Designing a minibinder against a MarR family regulator

The target is a transcriptional regulator of the MarR family from Fulvivirgaceae, possibly one domain of the full protein. Its site is mostly helical, with some loops, and mixes hydrophobic and charged side chains. The binder has 88 residues and meets it with three helices.

Target sequence: MLYSIRDVYRIKNIDIEPNWHFVFLILKDHKTRTMSEMAEAFQLSQPAVVKIINKMKKRGYIDIVQDGHDNRKRQLRLSKKAVDLLPMFETIWSAGQLSIRQMLQDNEQFLAELESLEQQLQHKSFNERILTNLKCQEK

Starting binder: SEKEKKTIERFKATQLRLNLQIEDIFEKNPELTPEEAGIVVLLYVARYVAFAKRVGKENGISKEIVLQQIDSFILFALDILKQHIDSQ

In silico complex, binder last:
């Protein structure tokens, strides 16, 4: 049975989404960031960042400080709710990371095999490999 | 150091970006079997591992920090996989 970090959130009655942890961590290290700075940091489109931020704001985790008339100049920061809960979230995230390391048994060879797989895909894509092998089967 | 902090931010940003790509694949292809979805996640984990090792080496990031970032990516990628499997 596959368990995930979302199952832990449900058990502890935590109302965050797993993908939000990166936003929590980026804003934890900086007092404020603009929407444009967030999009640049994540290498995402502004609409994609806006969608994530709006959900977090609706749940009370992000404060937006108006900066005049341009929404792109609005300053984003963690709310007091987020700052107060972040140590608990970080404890859960650290336990999850440790659990992954334990499941992998510090297996450096497994990680090396994954690295090799990616290098093979960069060299010759999966589609290219299929087409080549089809030609060989035709004789 | 400031270079180290910027590299760690890049690690986290790349994790989020790749997770969103996996979610988009599963959203657009709900018929993927658990095995097919598992292969997608495996390939994305391989991509992140190669990225994190390369960028970590290029920027003098300790192996411990690189491994922590890889563990983090796998942790959240497994959640995305579970959500897809549970939707079957």
């Amino acid at each position: 049975m596959l368990y995930s970090i979302r199952d832990v959130y449900r058990i502890k009655n935590i109302d965050i989404e797993p993908n939000w942890h990166f936003v929590f961590l980026i804003l934890k290290d900086h007092k404020t960031r603009t929407m444009s700075e967030m999009a640049e940091a994540f290498q995402l489109s502004q609409p994609a960042v806006v969608k994530i931020i709006n959900k977090m704001k609706k749940r009370g985790y992000i404060d937006i400080v108006q900066d005049g008339h341009d929404n792109r100049k609005r300053q984003l920061r963690l709310s007091k709710k987020a700052v107060d809960l972040l140590p608990m979230f970080e404890t859960i995230w650290s336990a999850g990371q440790l659990s992954i390391r334990q499941m992998l048994q510090d297996n450096e060879q497994f990680l090396a095999e994954l690295e090799s797989l990616e290098q093979q895909l960069q060299h010759k894509s999966f589609n290219e490999r299929i087409l080549t092998n089809l030609k060989c089967q035709e004789k | 150091s400031e270079k180290e902090k910027k590299t760690i931010e890049r690690f986290k940003a790349t994790q989020l970006r790749l997770n969103l790509q996996i979610e988009d694949i599963f959203e657009k292809n709900p018929e993927l079997t658990p095995e097919e979805a598992g292969i997608v996640v495996l390939l994305y984990v391989a991509r992140y591992v190669a990225f994190a090792k390369r960028v970590g080496k290029e920027n003098g990031i300790s192996k411990e920090i690189v491994l922590q970032q890889i563990d983090s990516f796998i942790l959240f990628a497994l959640d995305i996989l579970k959500q897809h499997i549970d939707s079957q």

All structures and binding outcomes here come from computer prediction, not measurement. Each candidate is built from the baseline, the best design so far, and compared with it.

1. What does p.Asp71Lys do in helix 3, where binder Asp71 packs against target Gln97, Ile100 and Arg101 and forms a salt bridge with Arg101? The calculation strongly disfavors it, and the baseline stands. No reliable bound structure emerges. Plausibly, replacing an attraction to Arg101 with a like charge upsets this patch.

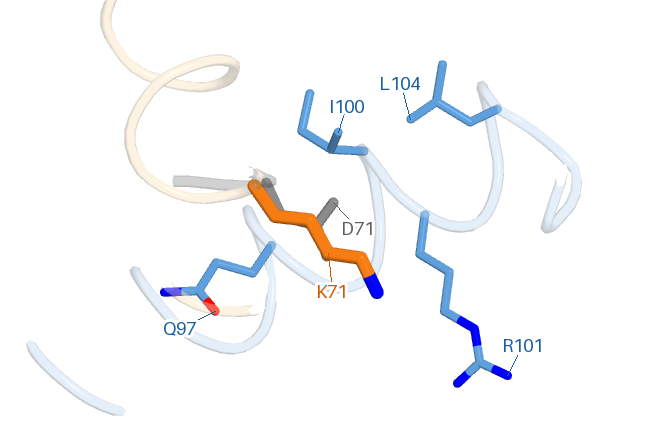
The p.Asp71Lys substitution near target Gln97, Ile100, Arg101 and Leu104, with the old side chain gray, the new one orange and target residues blue. Here and below, any dashes link polar atoms that lie close in one sampled model; the discussion ignores those that don't recur across predictions.

2. How do p.Leu16Gln and p.Gln68Ile fare together? Binder Leu16 lies against target Asn19, Phe22 and Phe42, while Gln68 grazes target Gln97 and Arg101. Predicted affinity hardly moves, so neither is kept. Gln16 retains both aromatic contacts and hydrogen-bonds to the backbone of target Asn19, perhaps offsetting its greater polarity. Ile68 remains peripheral.

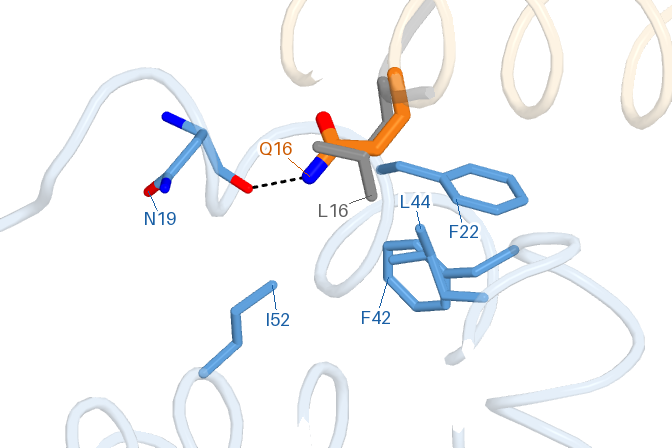
The p.Leu16Gln substitution with target Asn19, Phe22 and Phe42.

3. What happens with p.Asp71Tyr, which replaces the binder's salt-bridge partner for target Arg101? It is expected to enhance affinity and becomes the baseline. Tyr71 keeps contact with target Gln97, Ile100 and Arg101 and also reaches Leu104. A broad, uncharged ring covering these side chains seems to be worth more than the ion pair.

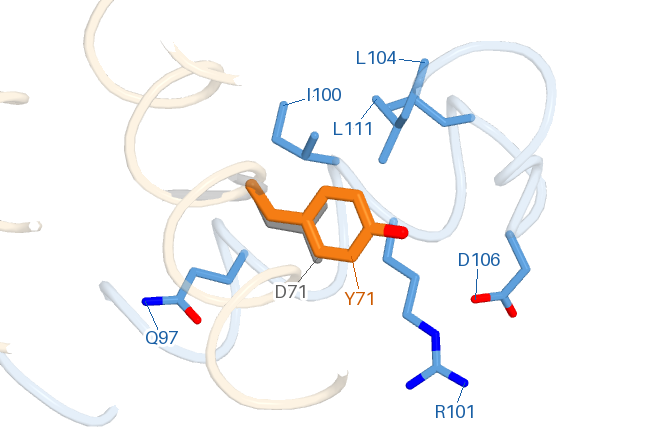
The p.Asp71Tyr substitution with target Gln97, Ile100, Arg101 and Leu104.

4. What follows from p.Asp79Met in helix 3? Binder Asp79 hydrogen-bonds to target Ser4, touches Ile5 and Pro18, and pairs with Arg6. The calculation has no clear preference, and Asp79 stays. Met79 packs against target Ile5, Arg6, Tyr9 and Pro18, so nonpolar contact may make up for the lost polar bonds.

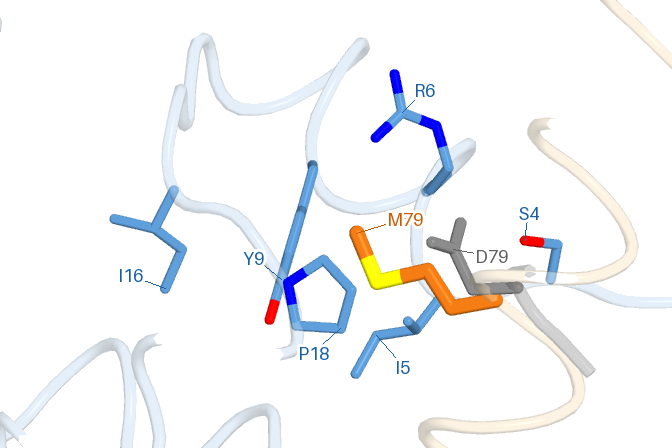
The p.Asp79Met substitution with target Ser4, Ile5, Arg6, Tyr9 and Pro18.

5. How does p.Ala13Leu combine with p.Tyr71Phe? Binder Ala13, in helix 1, touches target Phe42, and Tyr71 covers target Gln97, Ile100, Arg101 and Leu104. The pair is expected to reduce affinity and is dropped. Leu13 adds contacts with target Ile26 and Ala41, while Phe71 loses Gln97. Crowding at 13 or the missing hydroxyl at 71 could be responsible.

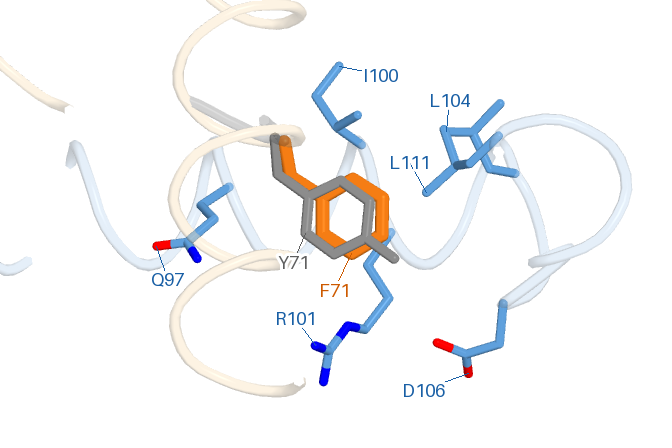
The p.Tyr71Phe substitution with target Gln97, Ile100, Arg101 and Leu104.

6. Does p.Gln15Ser matter, given that binder Gln15 rests on target Phe22? Affinity is expected to stay about level, and the baseline is unchanged. Ser15 has no lasting target contact, suggesting that the original one contributes little.

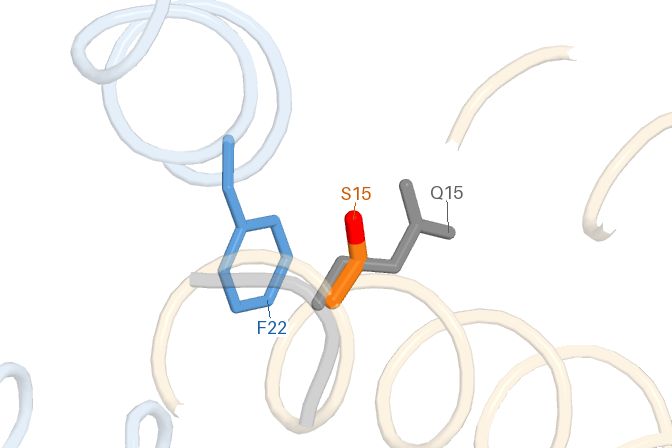
The p.Gln15Ser substitution with target Phe22.

7. What about p.Asn19Ser, where the binder's Asn19 only brushes target Phe22? The calculation rates the two alike, so Asn19 remains. Serine brushes the same ring, as fits a position at the edge of the interface.

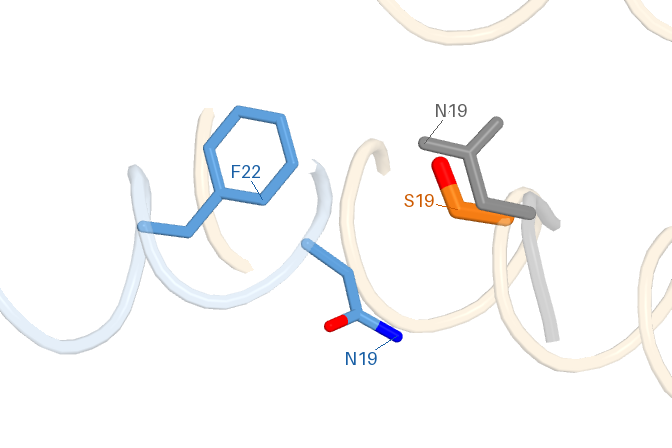
The binder's p.Asn19Ser substitution with target Asn19 and Phe22.

8. How does p.Lys63Arg affect a helix 3 position that forms a salt bridge with target Glu108? Predicted affinity is essentially unchanged, and Lys63 is retained. Arginine makes the same bridge, so either positive side chain appears adequate.

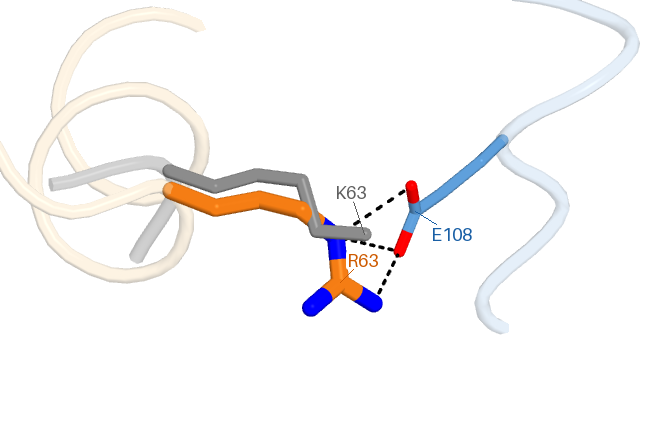
The p.Lys63Arg substitution with target Glu108.

9. What comes of p.Leu43Asp with p.Lys82Arg? Binder Leu43, in helix 2, skims target Leu117, Glu118 and Leu121. Lys82 lies along target Leu2, Tyr3 and Ser4 and pairs with Asp7. This candidate is disfavored by the calculation and set aside. Arg82 keeps the Ser4 and Asp7 contacts but loses Leu2 and Tyr3. Asp43 only skims Leu121, and binder Arg47 loses its bridge to target Glu118. An acid near leucines and a glutamate may be unsuitable, though either substitution could carry the cost.

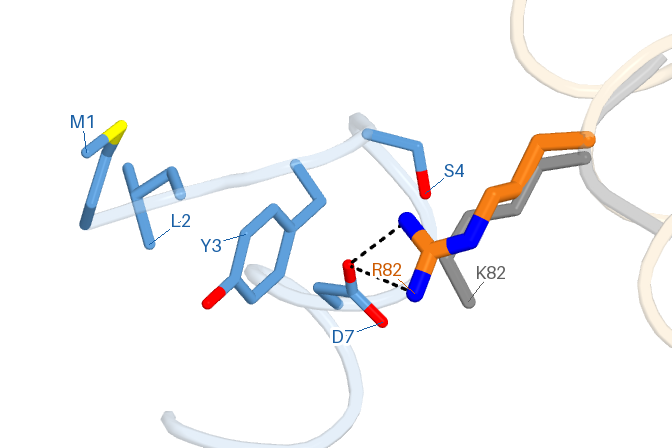
The p.Lys82Arg substitution with target Leu2, Tyr3, Ser4 and Asp7.

10. What is the effect of p.Tyr71Lys with p.Ser72Asp? Binder Tyr71 spans the target patch from Gln97 to Leu104, and Ser72 touches target Gln97. A large reduction in affinity is expected, and both are discarded. The complex cannot be modelled with confidence. Lys71 beside target Arg101 is the likely cause, given candidate 1, but Asp72 may contribute.

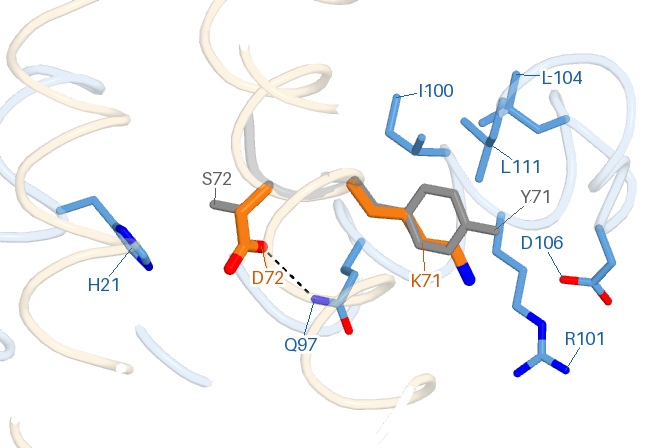
The p.Tyr71Lys and p.Ser72Asp substitutions with target Gln97, Ile100, Arg101 and Leu104.

11. What does p.Gln83Ile do late in helix 3, where binder Gln83 touches and hydrogen-bonds to target Arg6? The calculation favors it, making this the new baseline. Ile83 packs against target Arg6 and Pro18, and binder Ile80 now meets Pro18 too. Nonpolar cover over the proline ring probably outweighs the hydrogen bond.

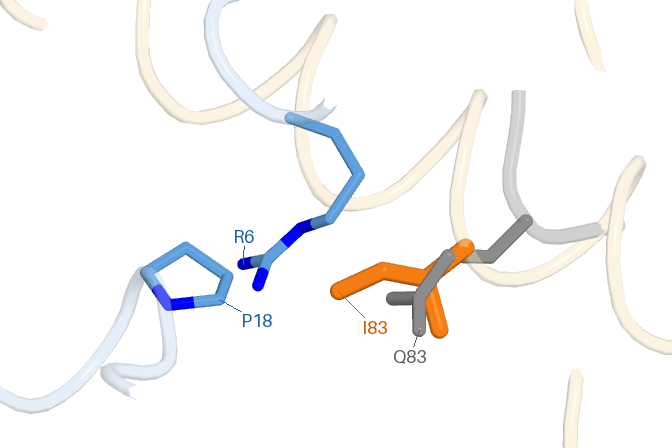
The p.Gln83Ile substitution with target Arg6 and Pro18.

12. How does p.Asn19Leu fare, when the binder's Asn19 now just grazes the target's own Asn19? No real change in affinity is expected, and it is not adopted. Leu19 only grazes target Pro18. As with serine, the position seems too peripheral to matter.

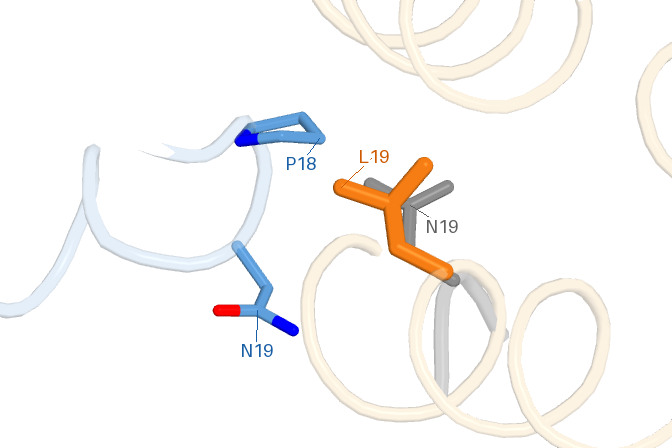
The binder's p.Asn19Leu substitution with target Pro18 and Asn19.

13. What happens when p.Ile80Phe enlarges a binder side chain resting on target Pro18? It is expected to reduce affinity, so Ile80 stays. Phe80 touches target Pro18 and Asn19, but binder Glu23 loses its hydrogen bond to that asparagine and sits near the like charge of target Glu17. The ring may be too bulky for this spot.

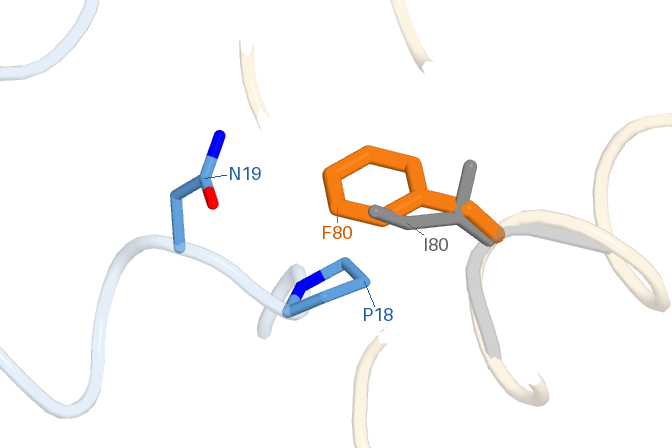
The p.Ile80Phe substitution with target Pro18 and Asn19.

14. What does p.Val49Lys bring to helix 2, where binder Val49 packs against target Leu111? The calculation disfavors it, and valine is retained. Lys49 leaves Leu111 and scarcely reaches target Glu115. The salt bridges from binder Lys53 to target Glu115 and binder Lys63 to target Glu108 also disappear. The lysine apparently sacrifices hydrophobic packing without finding a charged partner.

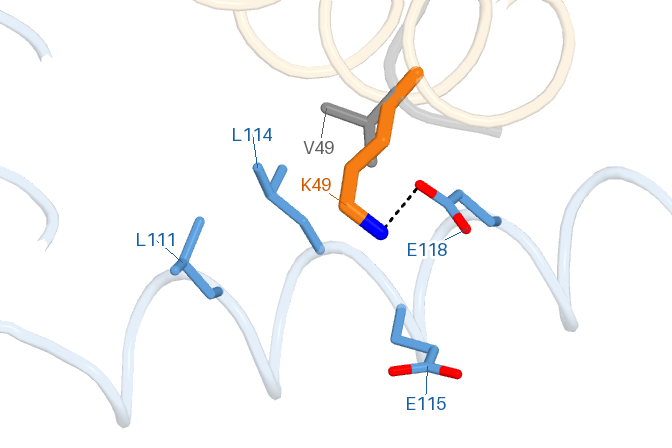
The p.Val49Lys substitution with target Leu111, Leu114, Glu115 and Glu118.

15. How does p.Asp79Gln compare, with binder Asp79 touching target Ile5 and forming a salt bridge with Arg6? The calculation is indifferent, leaving the baseline as it is. Gln79 hydrogen-bonds to target Arg6 and packs against Ile5, Tyr9 and Pro18. Together with the methionine result, this suggests that a longer neutral side chain can stand in for the charge.

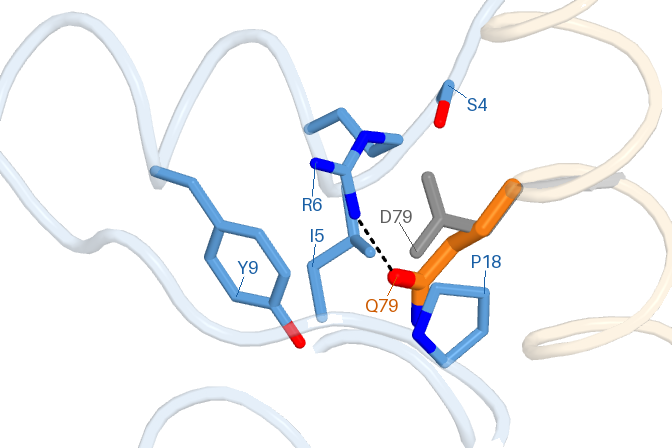
The p.Asp79Gln substitution with target Ile5, Arg6, Tyr9 and Pro18.

16. What results from p.Arg47Asn with p.Phe76Asp? Binder Arg47, in helix 2, pairs with target Glu118, and Phe76, in helix 3, packs against target His21 and Trp93. Affinity is expected to fall, and neither is carried forward. Asn47 trades the salt bridge for a hydrogen bond to Glu118, while Asp76 touches only target Pro18. Lost aromatic packing is a plausible cause, but the two effects cannot be separated.

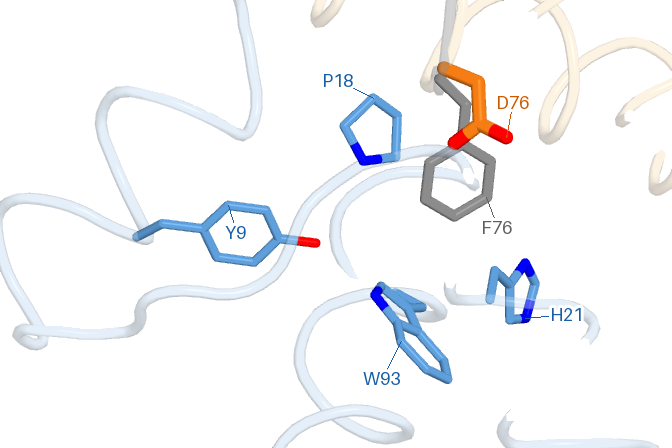
The p.Phe76Asp substitution with target Pro18, His21 and Trp93.

17. How do p.Arg17Gln and p.Leu67Lys perform together? Binder Arg17, in helix 1, hydrogen-bonds to target Gln43, and Leu67, in helix 3, lightly touches target Leu111. The pair is favored by the calculation, and both enter the baseline. Gln17 bonds to the backbone of target Phe42 and packs against Leu44. Lys67 lies on target Leu111 and forms salt bridges with Asp106 and Glu108, while binder Lys63 loses its Glu108 bridge. The acids may compensate for the nearby positive charge of target Arg101, though neither substitution can be credited alone.

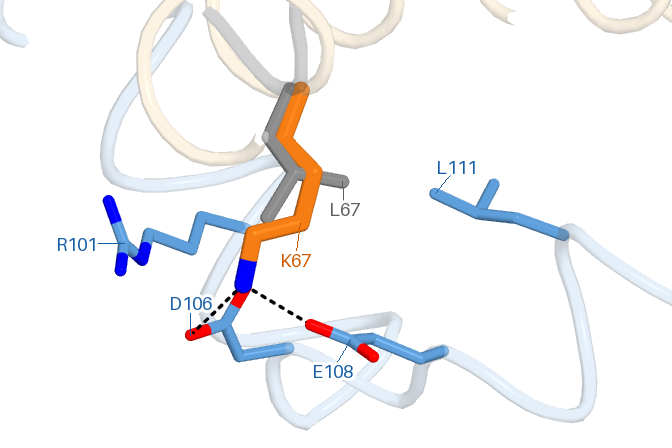
The p.Leu67Lys substitution with target Arg101, Asp106, Glu108 and Leu111.

18. Does p.Arg47Lys make a difference where binder Arg47 pairs with target Glu118? Expected affinity is much the same, and Arg47 stays. Lysine preserves both the packing and the salt bridge, which probably makes the two interchangeable.

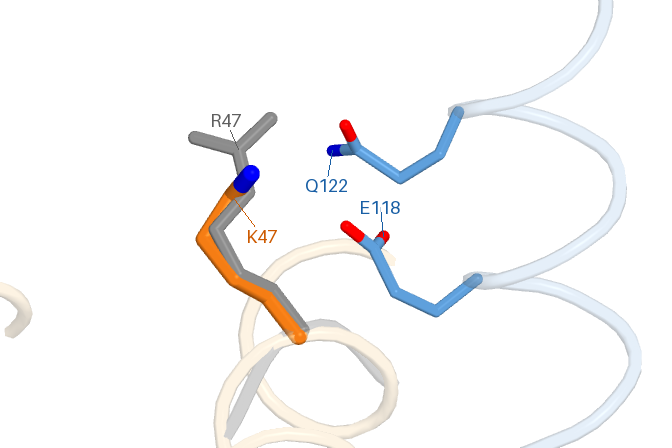
The p.Arg47Lys substitution with target Glu118.

19. What does p.Ile83Gln do in the current baseline, where binder Ile83 covers target Arg6 and Pro18? This return to the starting residue is expected to reduce affinity, so isoleucine is kept. Gln83 regains the hydrogen bond to Arg6 but loses Pro18, supporting the inference from candidate 11.

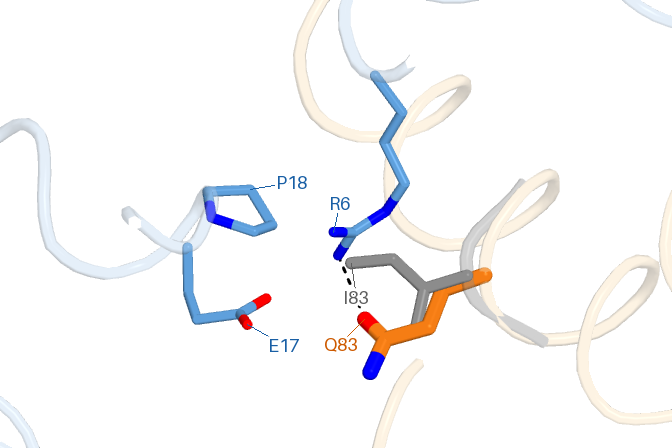
The p.Ile83Gln substitution with target Arg6 and Pro18.

The best design is candidate 17, carrying p.Arg17Gln, p.Leu67Lys, p.Asp71Tyr and p.Gln83Ile. The calculation favors it over the start by a wide margin and models its interface with confidence.

Final binder: SEKEKKTIERFKATQLQLNLQIEDIFEKNPELTPEEAGIVVLLYVARYVAFAKRVGKENGISKEIVKQQIYSFILFALDILKIHIDSQ

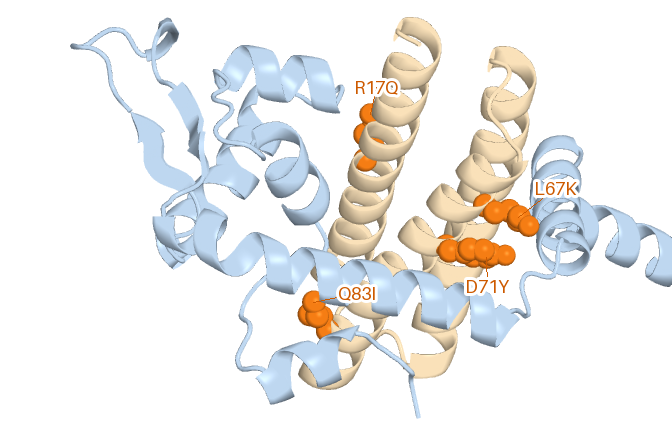
The final complex, with the target pale blue, the binder pale orange and side chains that differ from the start as orange spheres.

The predictions favor a binder whose third helix lays uncharged side chains across the target. The clearest preferences are tyrosine at binder position 71, over target Ile100, Arg101 and Leu104, and isoleucine at 83, over target Arg6 and Pro18. They also favor keeping Ile80 on target Pro18, Val49 on target Leu111 and, less certainly, Phe76 against target His21 and Trp93.

Positive binder side chains at 47, 53 and 67 meet the target's acidic Glu118, Glu115, Asp106 and Glu108. Helix 1 covers target Phe42 and Leu44, and its Gln17 is favored as a pair with Lys67. Binder positions 15, 19, 63 and 79 tolerate the alternatives tried.

The predictions argue most strongly against lysine at binder position 71, and also against lysine at 49, phenylalanine at 80 and glutamine at 83. Aspartate at 43, 72 or 76 appears only in disfavored pairs, so it warrants caution.